# Nanobody variants against acyl-homoserine-lactone synthase

The starting design was a nanobody that lay against acyl-homoserine-lactone synthase using both its CDR loops and its framework.

Target sequence: MNIIAGFQNNFSEGLYTKFKSYRYRVFVEYLGWELNCPNNEETRIQFDKVDTAYVVAQDRESNIIGCARLLPTTQPYLLGEIFPQLLNGMPIPCSPEIWELSRFSAVDFSKPPSSSSQAVSSPISIAILQEAINFAREQGAKQLITTSPLGVERLLRAAGFRAHRAGPPMMIDGYSMFACLIDV

Starting binder sequence: QVQLQESGGGLVQPGGSLRLSCAASGGTSDDYRLSWVRQAPGEGREWVSSINARSGKTFYADSVKGRFTIARDNVKNTLYLLMDSLKSDDTAVYYCAKLEAWGEMVLALHWGQGTQVTVSS

The two are predicted to dock like this:
Amino acid sequence: MNIIAGFQNNFSEGLYTKFKSYRYRVFVEYLGWELNCPNNEETRIQFDKVDTAYVVAQDRESNIIGCARLLPTTQPYLLGEIFPQLLNGMPIPCSPEIWELSRFSAVDFSKPPSSSSQAVSSPISIAILQEAINFAREQGAKQLITTSPLGVERLLRAAGFRAHRAGPPMMIDGYSMFACLIDV
Amino acid sequence: QVQLQESGGGLVQPGGSLRLSCAASGGTSDDYRLSWVRQAPGEGREWVSSINARSGKTFYADSVKGRFTIARDNVKNTLYLLMDSLKSDDTAVYYCAKLEAWGEMVLALHWGQGTQVTVSS
């Protein structure tokens, strides 16, 4: 397994194309997200741009088996723009010491069906999250913030990460979510 | 915790039809997606179709678009794949799949045991 982190233009065009296809497969095909907004280009321009950082995990055949996205909170980011209600009226973080983690996946599509679970404690998940933390630390961050399912902070702590809630859980479109902080 | 059981596979001639079913249970935190995936002999897994459990929107691979229909019965908590105009290339084991995912975090992919579909004359 090979894991690399970097800004968008630090990846070869071939790797970045594979990466976009992997994200499409996870978030559009399997999850069925409508990645439309009133202006689809604005969503893409706002979040997936030249100063956006990514973590990419590959197997020995160079297939992508995991990913994450990192955004500085000093620029527009998903939690601040789309889910500010998760902060329960607290100021929206805007600091060079806080980066947002989003678009996290540790799904390996080559795995046999009988070994189907990829929990947060999986080797791939741990390696991706650790690389995201290392990259953010190199950028001067002290924390990562993410929109997370209820209970994930316990799983993160069991895997050896320091995580805590930035706000109470809320129902958003029928799903229980909260803002989670992870120490860098 | 998540349990998925496929049924409805069988032998059918080219041009024929089948309806696959998937009984899904468990996992209250993962209401996002149910999907059909297939694996032909000697090949990797291919995503076939998904349905958004909340909006009811459907998505199809190009290879099956116009021939396959995914549907969910909310009362029975059952996922269906209606397959029409079957071709020999559709021969595969068909799996029901569920991603455990909330927000921007995808935690797990779950599969059933599969049901065999064979299209031959």

Residues are numbered sequentially along each chain, not by an antibody scheme. Binder E104 and V106, in CDR3, paired with the backbone of the target loop around F104. Residues from all three CDRs and the framework gathered around target E29, Y30 and L31, at the end of a helix, while framework Y95 and W111 rested on target P113. All structures and outcomes were computed, not measured experimentally.

## Round 1: Y32G

Y32G removed a CDR1 ring that touched target L31 and Y175. Predicted binding was essentially unchanged, and the start remained the working design. Glycine made no steady contact, while binder R45 gained target P112 and P113, so the ring was apparently dispensable or its loss offset.

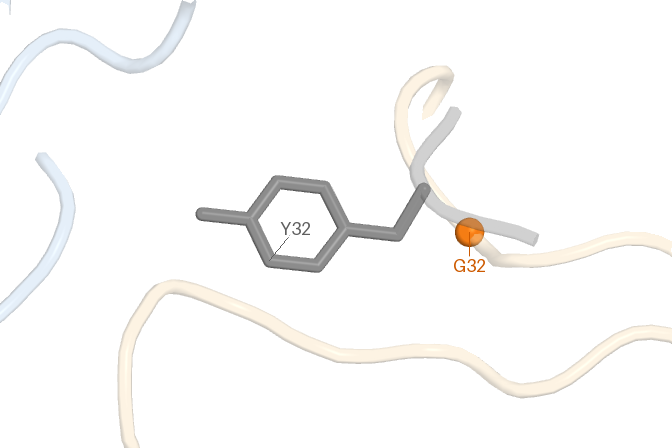
Y32G, with the old binder overlaid on the new pose (old side chain gray, new residue orange); target residues, blue elsewhere, are too distant to appear. Throughout, dashed lines are the polar contacts of just the one model drawn; the text goes by what most predictions agree on, which may be fewer bonds.

## Round 2: M105H

CDR3 M105, which lay against target F104 and V152, became histidine. Computed binding stayed level, and methionine was retained. Histidine touched target S102 and F104 and hydrogen-bonded to T146 and the F104 and T147 backbones, perhaps just repaying the cost of burying a polar ring.

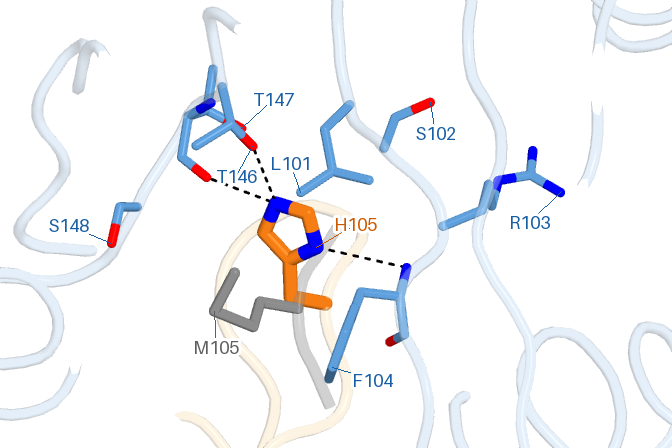
M105H with target S102, F104, T146 and T147.

## Round 3: S35W

Tryptophan replaced CDR1 S35, which only grazed target Y30. The variant was predicted to bind worse and was dropped. Its pose was too uncertain for contacts to explain why.

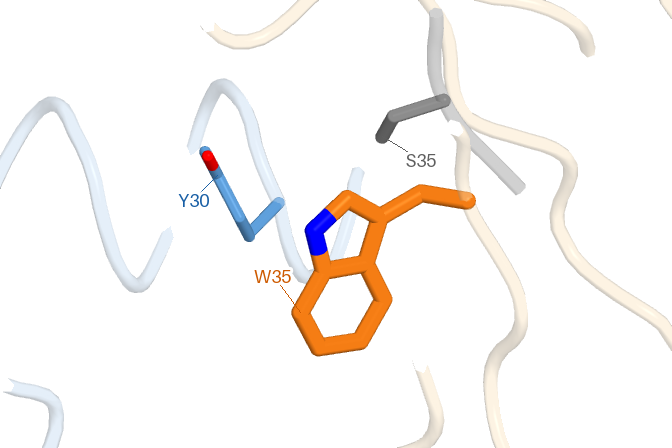
S35W with target Y30.

## Round 4: R33Q+L107M

CDR1 R33 touched target Y30, L31 and G32 and hydrogen-bonded to the L31 backbone; CDR3 L107 touched target V120. R33Q+L107M left predicted binding about the same and was not kept. Glutamine preserved the hydrogen bond but lost target G32, while methionine added target V152, suggesting tolerated or offsetting changes.

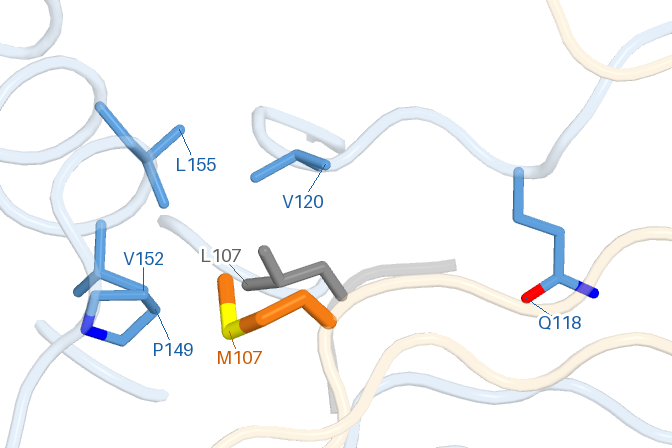
L107M with target V120 and V152.

## Round 5: R33A+W102Y

R33A trimmed the same arginine beside target L31, and W102Y changed a CDR3 ring resting on target P149. The pair was predicted to bind far better and became the working design. Alanine still touched target L31, whose backbone now bonded to binder N52, and tyrosine reached both target P149 and V152. Smaller side chains may have allowed closer seating, but neither substitution was tested alone.

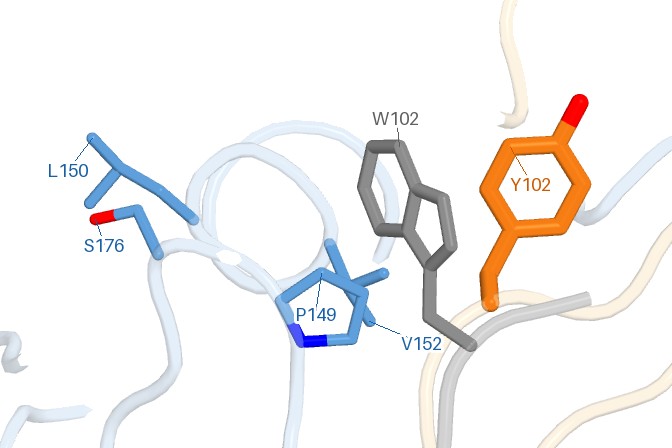
W102Y with target P149 and V152.

## Round 6: S50W

CDR2 S50, hydrogen-bonded to the target E29 backbone and touching Y30, became tryptophan. Computed binding went down sharply, so serine stayed. Tryptophan kept the bond, but binder A33, V37 and W47 lost their packing against target L31, Y30 and E29, respectively. Its bulk probably pushed these neighbors off the helix.

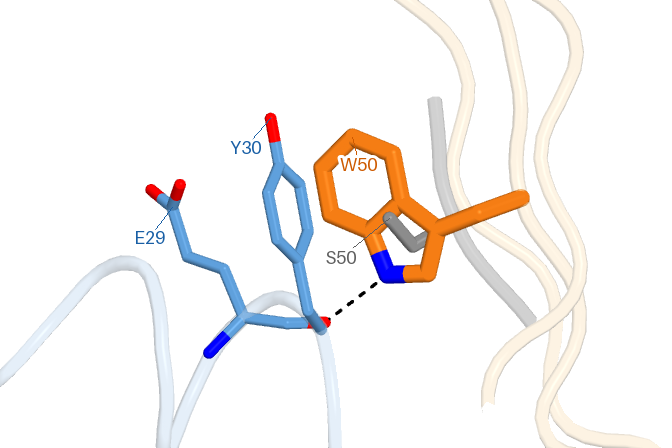
S50W with target E29 and Y30.

## Round 7: R54K+L109Q

CDR2 R54 hydrogen-bonded to target Y175 and the D173 backbone, and CDR3 L109 lay against target V107 and F109. R54K+L109Q was computed to be unfavorable and was set aside. Lysine lost target Y175; glutamine lost target F109 but gained a backbone bond with target S117. Binder V106 also lost its backbone bond with target A106. Either substitution could have been responsible.

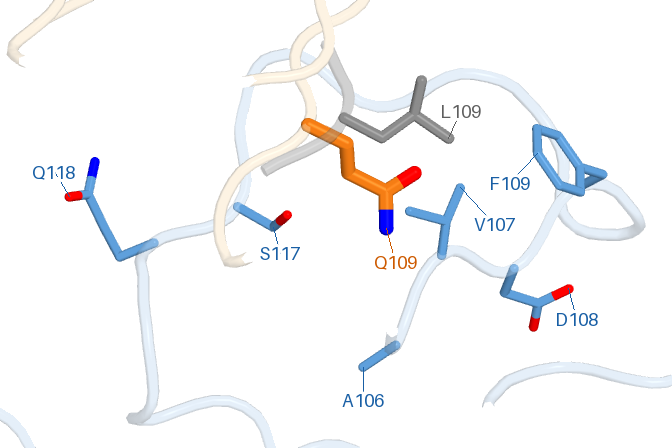
L109Q with target V107, F109 and S117.

## Round 8: V106L

V106L lengthened a CDR3 residue that nestled against target V26, F27 and S105 and paired with the F104 and A106 backbones. The variant was expected to be a much weaker binder and was discarded. Leucine met target L31 and V107 instead, keeping only the F104 backbone bond. The site seemingly suited the shorter, β-branched valine.

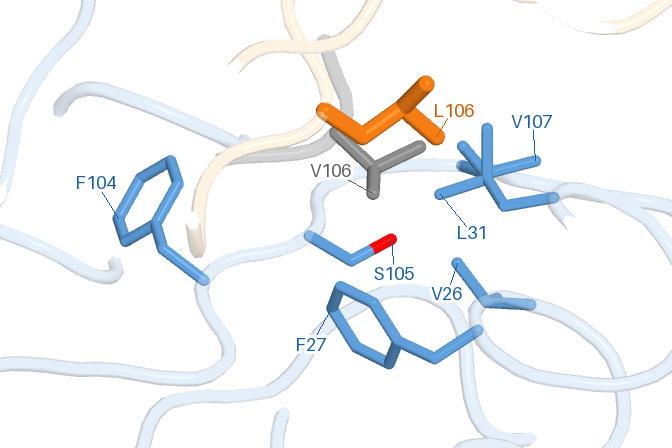
V106L with target V26, F27, L31 and V107.

## Round 9: L109Q

L109Q was next made alone, again replacing the leucine beside target V107 and F109. Predicted binding was reduced, and leucine remained. Glutamine bonded to the target A106 backbone but lost target F109, and binder V106 lost its own bond to A106. A polar amide probably suited this hydrophobic patch poorly, which could also account for round 7.

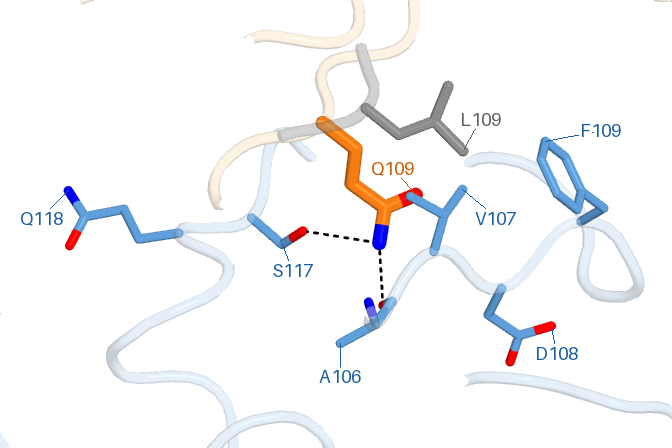
L109Q with target A106, V107 and F109.

## Round 10: N52R

Arginine replaced CDR2 N52, which hydrogen-bonded to the target L31 backbone. Computed binding went up, and N52R joined the working design. Arginine kept the bond and also packed against L31, although binder A33 lost that contact. Its long aliphatic stem likely supplied packing that asparagine could not.

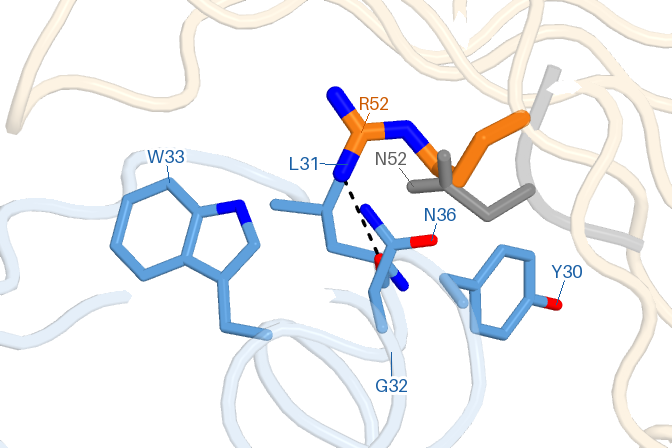
N52R with target Y30, L31 and G32.

## Round 11: K57H

CDR2 K57, by then without a lasting target contact, became histidine. Predicted binding hardly moved, and lysine was kept. Histidine found no steady partner either, consistent with a peripheral position.

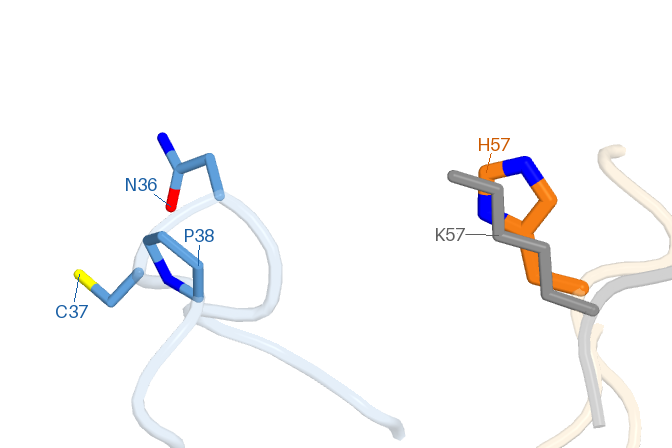
K57H with target N36, C37 and P38.

## Round 12: D31V+A108I

CDR1 D31 touched and hydrogen-bonded to target Y175, while CDR3 A108 only brushed target V107. D31V+A108I was predicted to bind far worse and was not adopted. Valine bonded to target Y175 only through its backbone, and isoleucine met target A119. The missing carboxylate, the added bulk or both may have mattered.

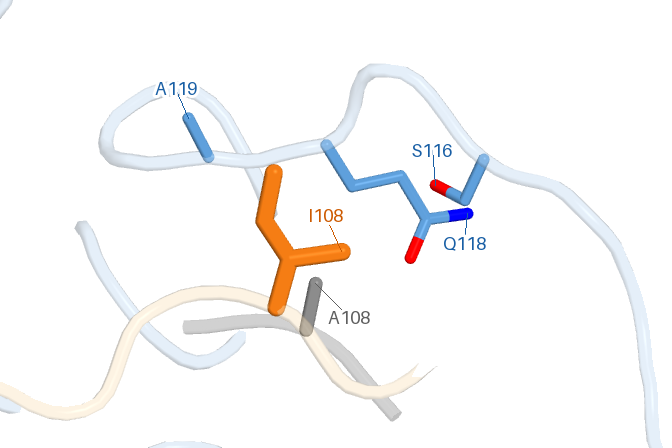
A108I with target S116, Q118 and A119.

## Round 13: D31S

Binder D31, the partner of target Y175, was changed alone to serine. Predicted binding was greatly reduced, so aspartate stayed. Serine scarcely reached Y175, and binder S50 and R52 lost packing on the target helix. With round 12, this suggested that the carboxylate's hydrogen bond mattered and that a short hydroxyl could not replace it.

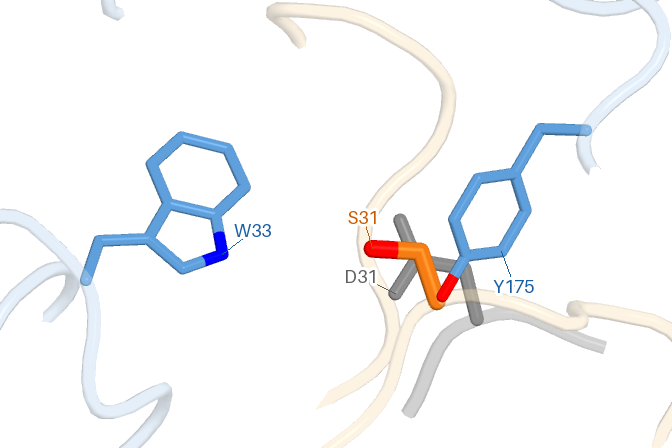
D31S with target W33 and Y175.

## Round 14: F59W

F59W enlarged a CDR2 ring lying on target G32. Computed binding was about the same, leaving the working design unaltered. Tryptophan bonded to the target V28 and E29 backbones and packed more widely, but binder R45, S50 and R52 lost contacts. Gains and losses may have cancelled.

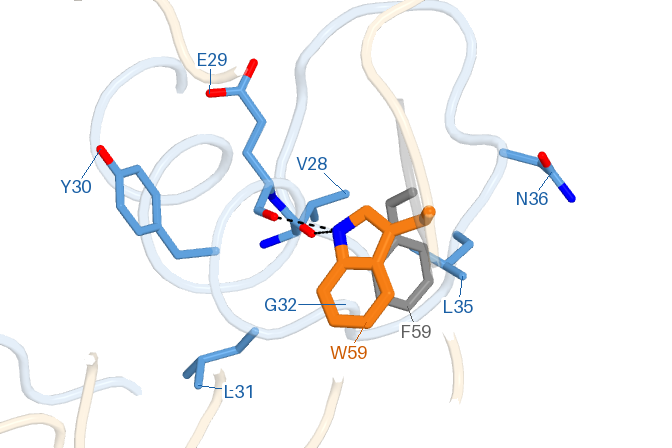
F59W with target V28, E29, G32 and L35.

## Round 15: M105F

Phenylalanine replaced CDR3 M105, which at this stage touched target F104. Predicted binding was improved, and M105F was carried forward. The ring lay among target L101, F104, T146 and V152. It probably filled this largely nonpolar pocket better than methionine, without the polarity of histidine.

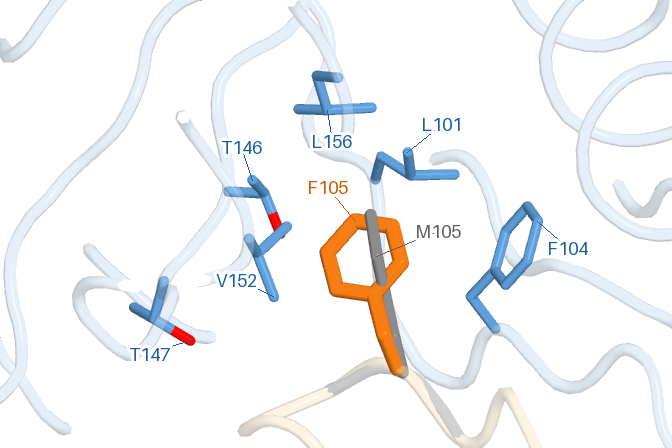
M105F with target L101, F104, T146 and V152.

## Round 16: S35W

S35W was repeated, with binder S35 now resting against target Y30. It was computed to be strongly unfavorable and was dropped. Tryptophan reached target Y30 and F109, but binder V37, W47 and S50 lost contacts with target E29 or Y30. As at position 50, crowding was the likely cause.

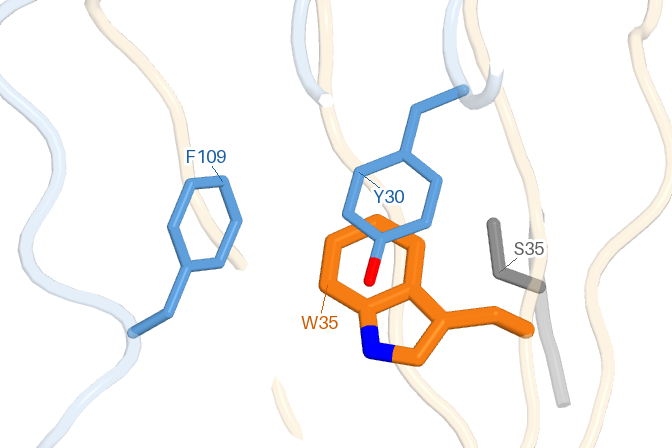
S35W with target Y30 and F109.

## Round 17: R54S+E104K

CDR2 R54 contacted target G174 and Y175; CDR3 E104 formed a salt bridge with target R103 and a backbone bond with target F104. With R54S+E104K, computed binding went down, and neither was kept. Serine barely reached the target, lysine turned to a salt bridge with target E42, and binder D31 lost its bond to target Y175. Charge reversal beside R103 plausibly contributed, although it was not isolated.

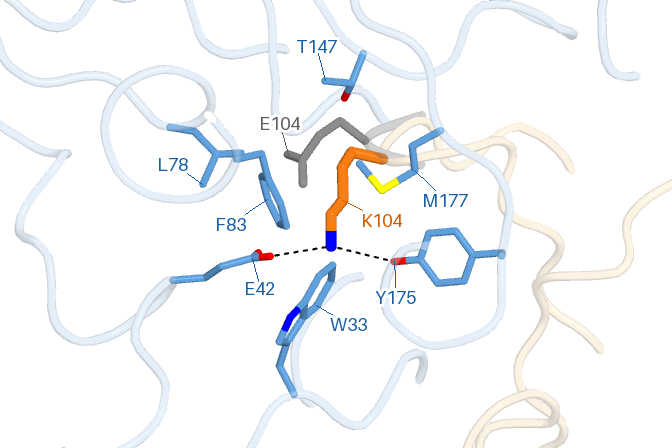
E104K with target W33, E42, F83 and Y175.

## Round 18: S35A+G103K

CDR1 S35 touched target Y30, and CDR3 G103 skimmed target W33 and P149. The S35A+G103K variant was expected to be a weaker binder and was not retained. Alanine kept the Y30 contact and lysine lay against target P149 and M177, so the contacts offered no clear explanation.

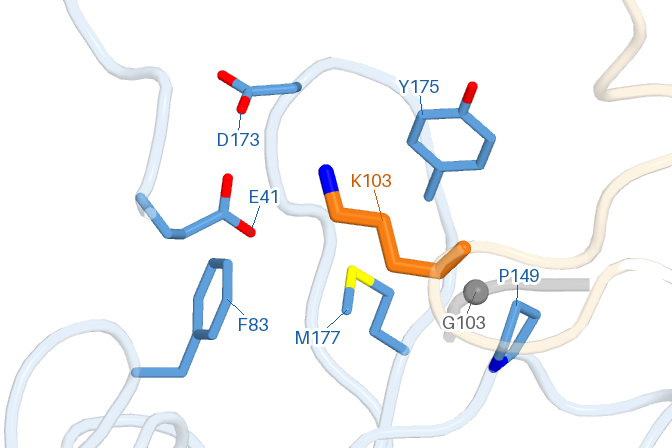
G103K with target P149 and M177.

## The best design and what the predictions favored

The best design carried R33A+N52R+W102Y+M105F and was predicted to bind far better than the start, with a confidently modelled interface.

Final binder sequence: QVQLQESGGGLVQPGGSLRLSCAASGGTSDDYALSWVRQAPGEGREWVSSIRARSGKTFYADSVKGRFTIARDNVKNTLYLLMDSLKSDDTAVYYCAKLEAYGEFVLALHWGQGTQVTVSS

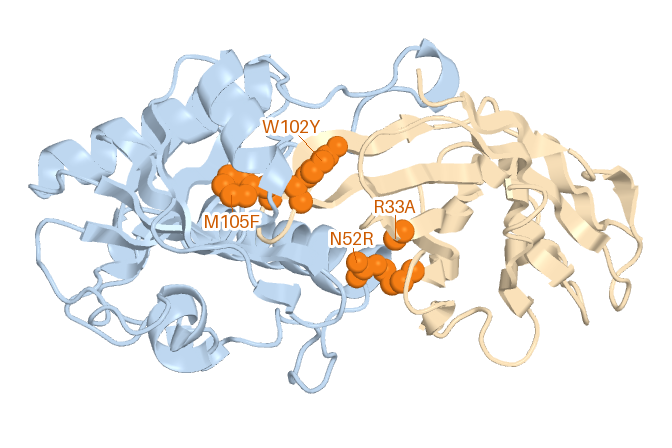
The final complex, with the target pale blue, the binder pale orange and side chains differing from the start as orange spheres.

The predictions favored a CDR3 paired with the backbone of target F104 and A106. Along it, they preferred binder E104 beside target R103, a nonpolar aromatic ring at 105, compact valine at 106 and hydrophobic leucine at 109. Around the target helix end at E29 to L31, they favored small residues at binder positions 35 and 50 and arginine at 52, with binder D31 holding target Y175. Binder A33 and Y102 were supported only as a pair.

The predictions argued against tryptophan at binder positions 35 or 50, leucine at 106, glutamine at 109 and loss of the aspartate at 31. Lysine at 103 or 104 was also suspect, though tested only in combination. New contacts were no guarantee of better computed binding, particularly when they displaced existing ones on the target helix.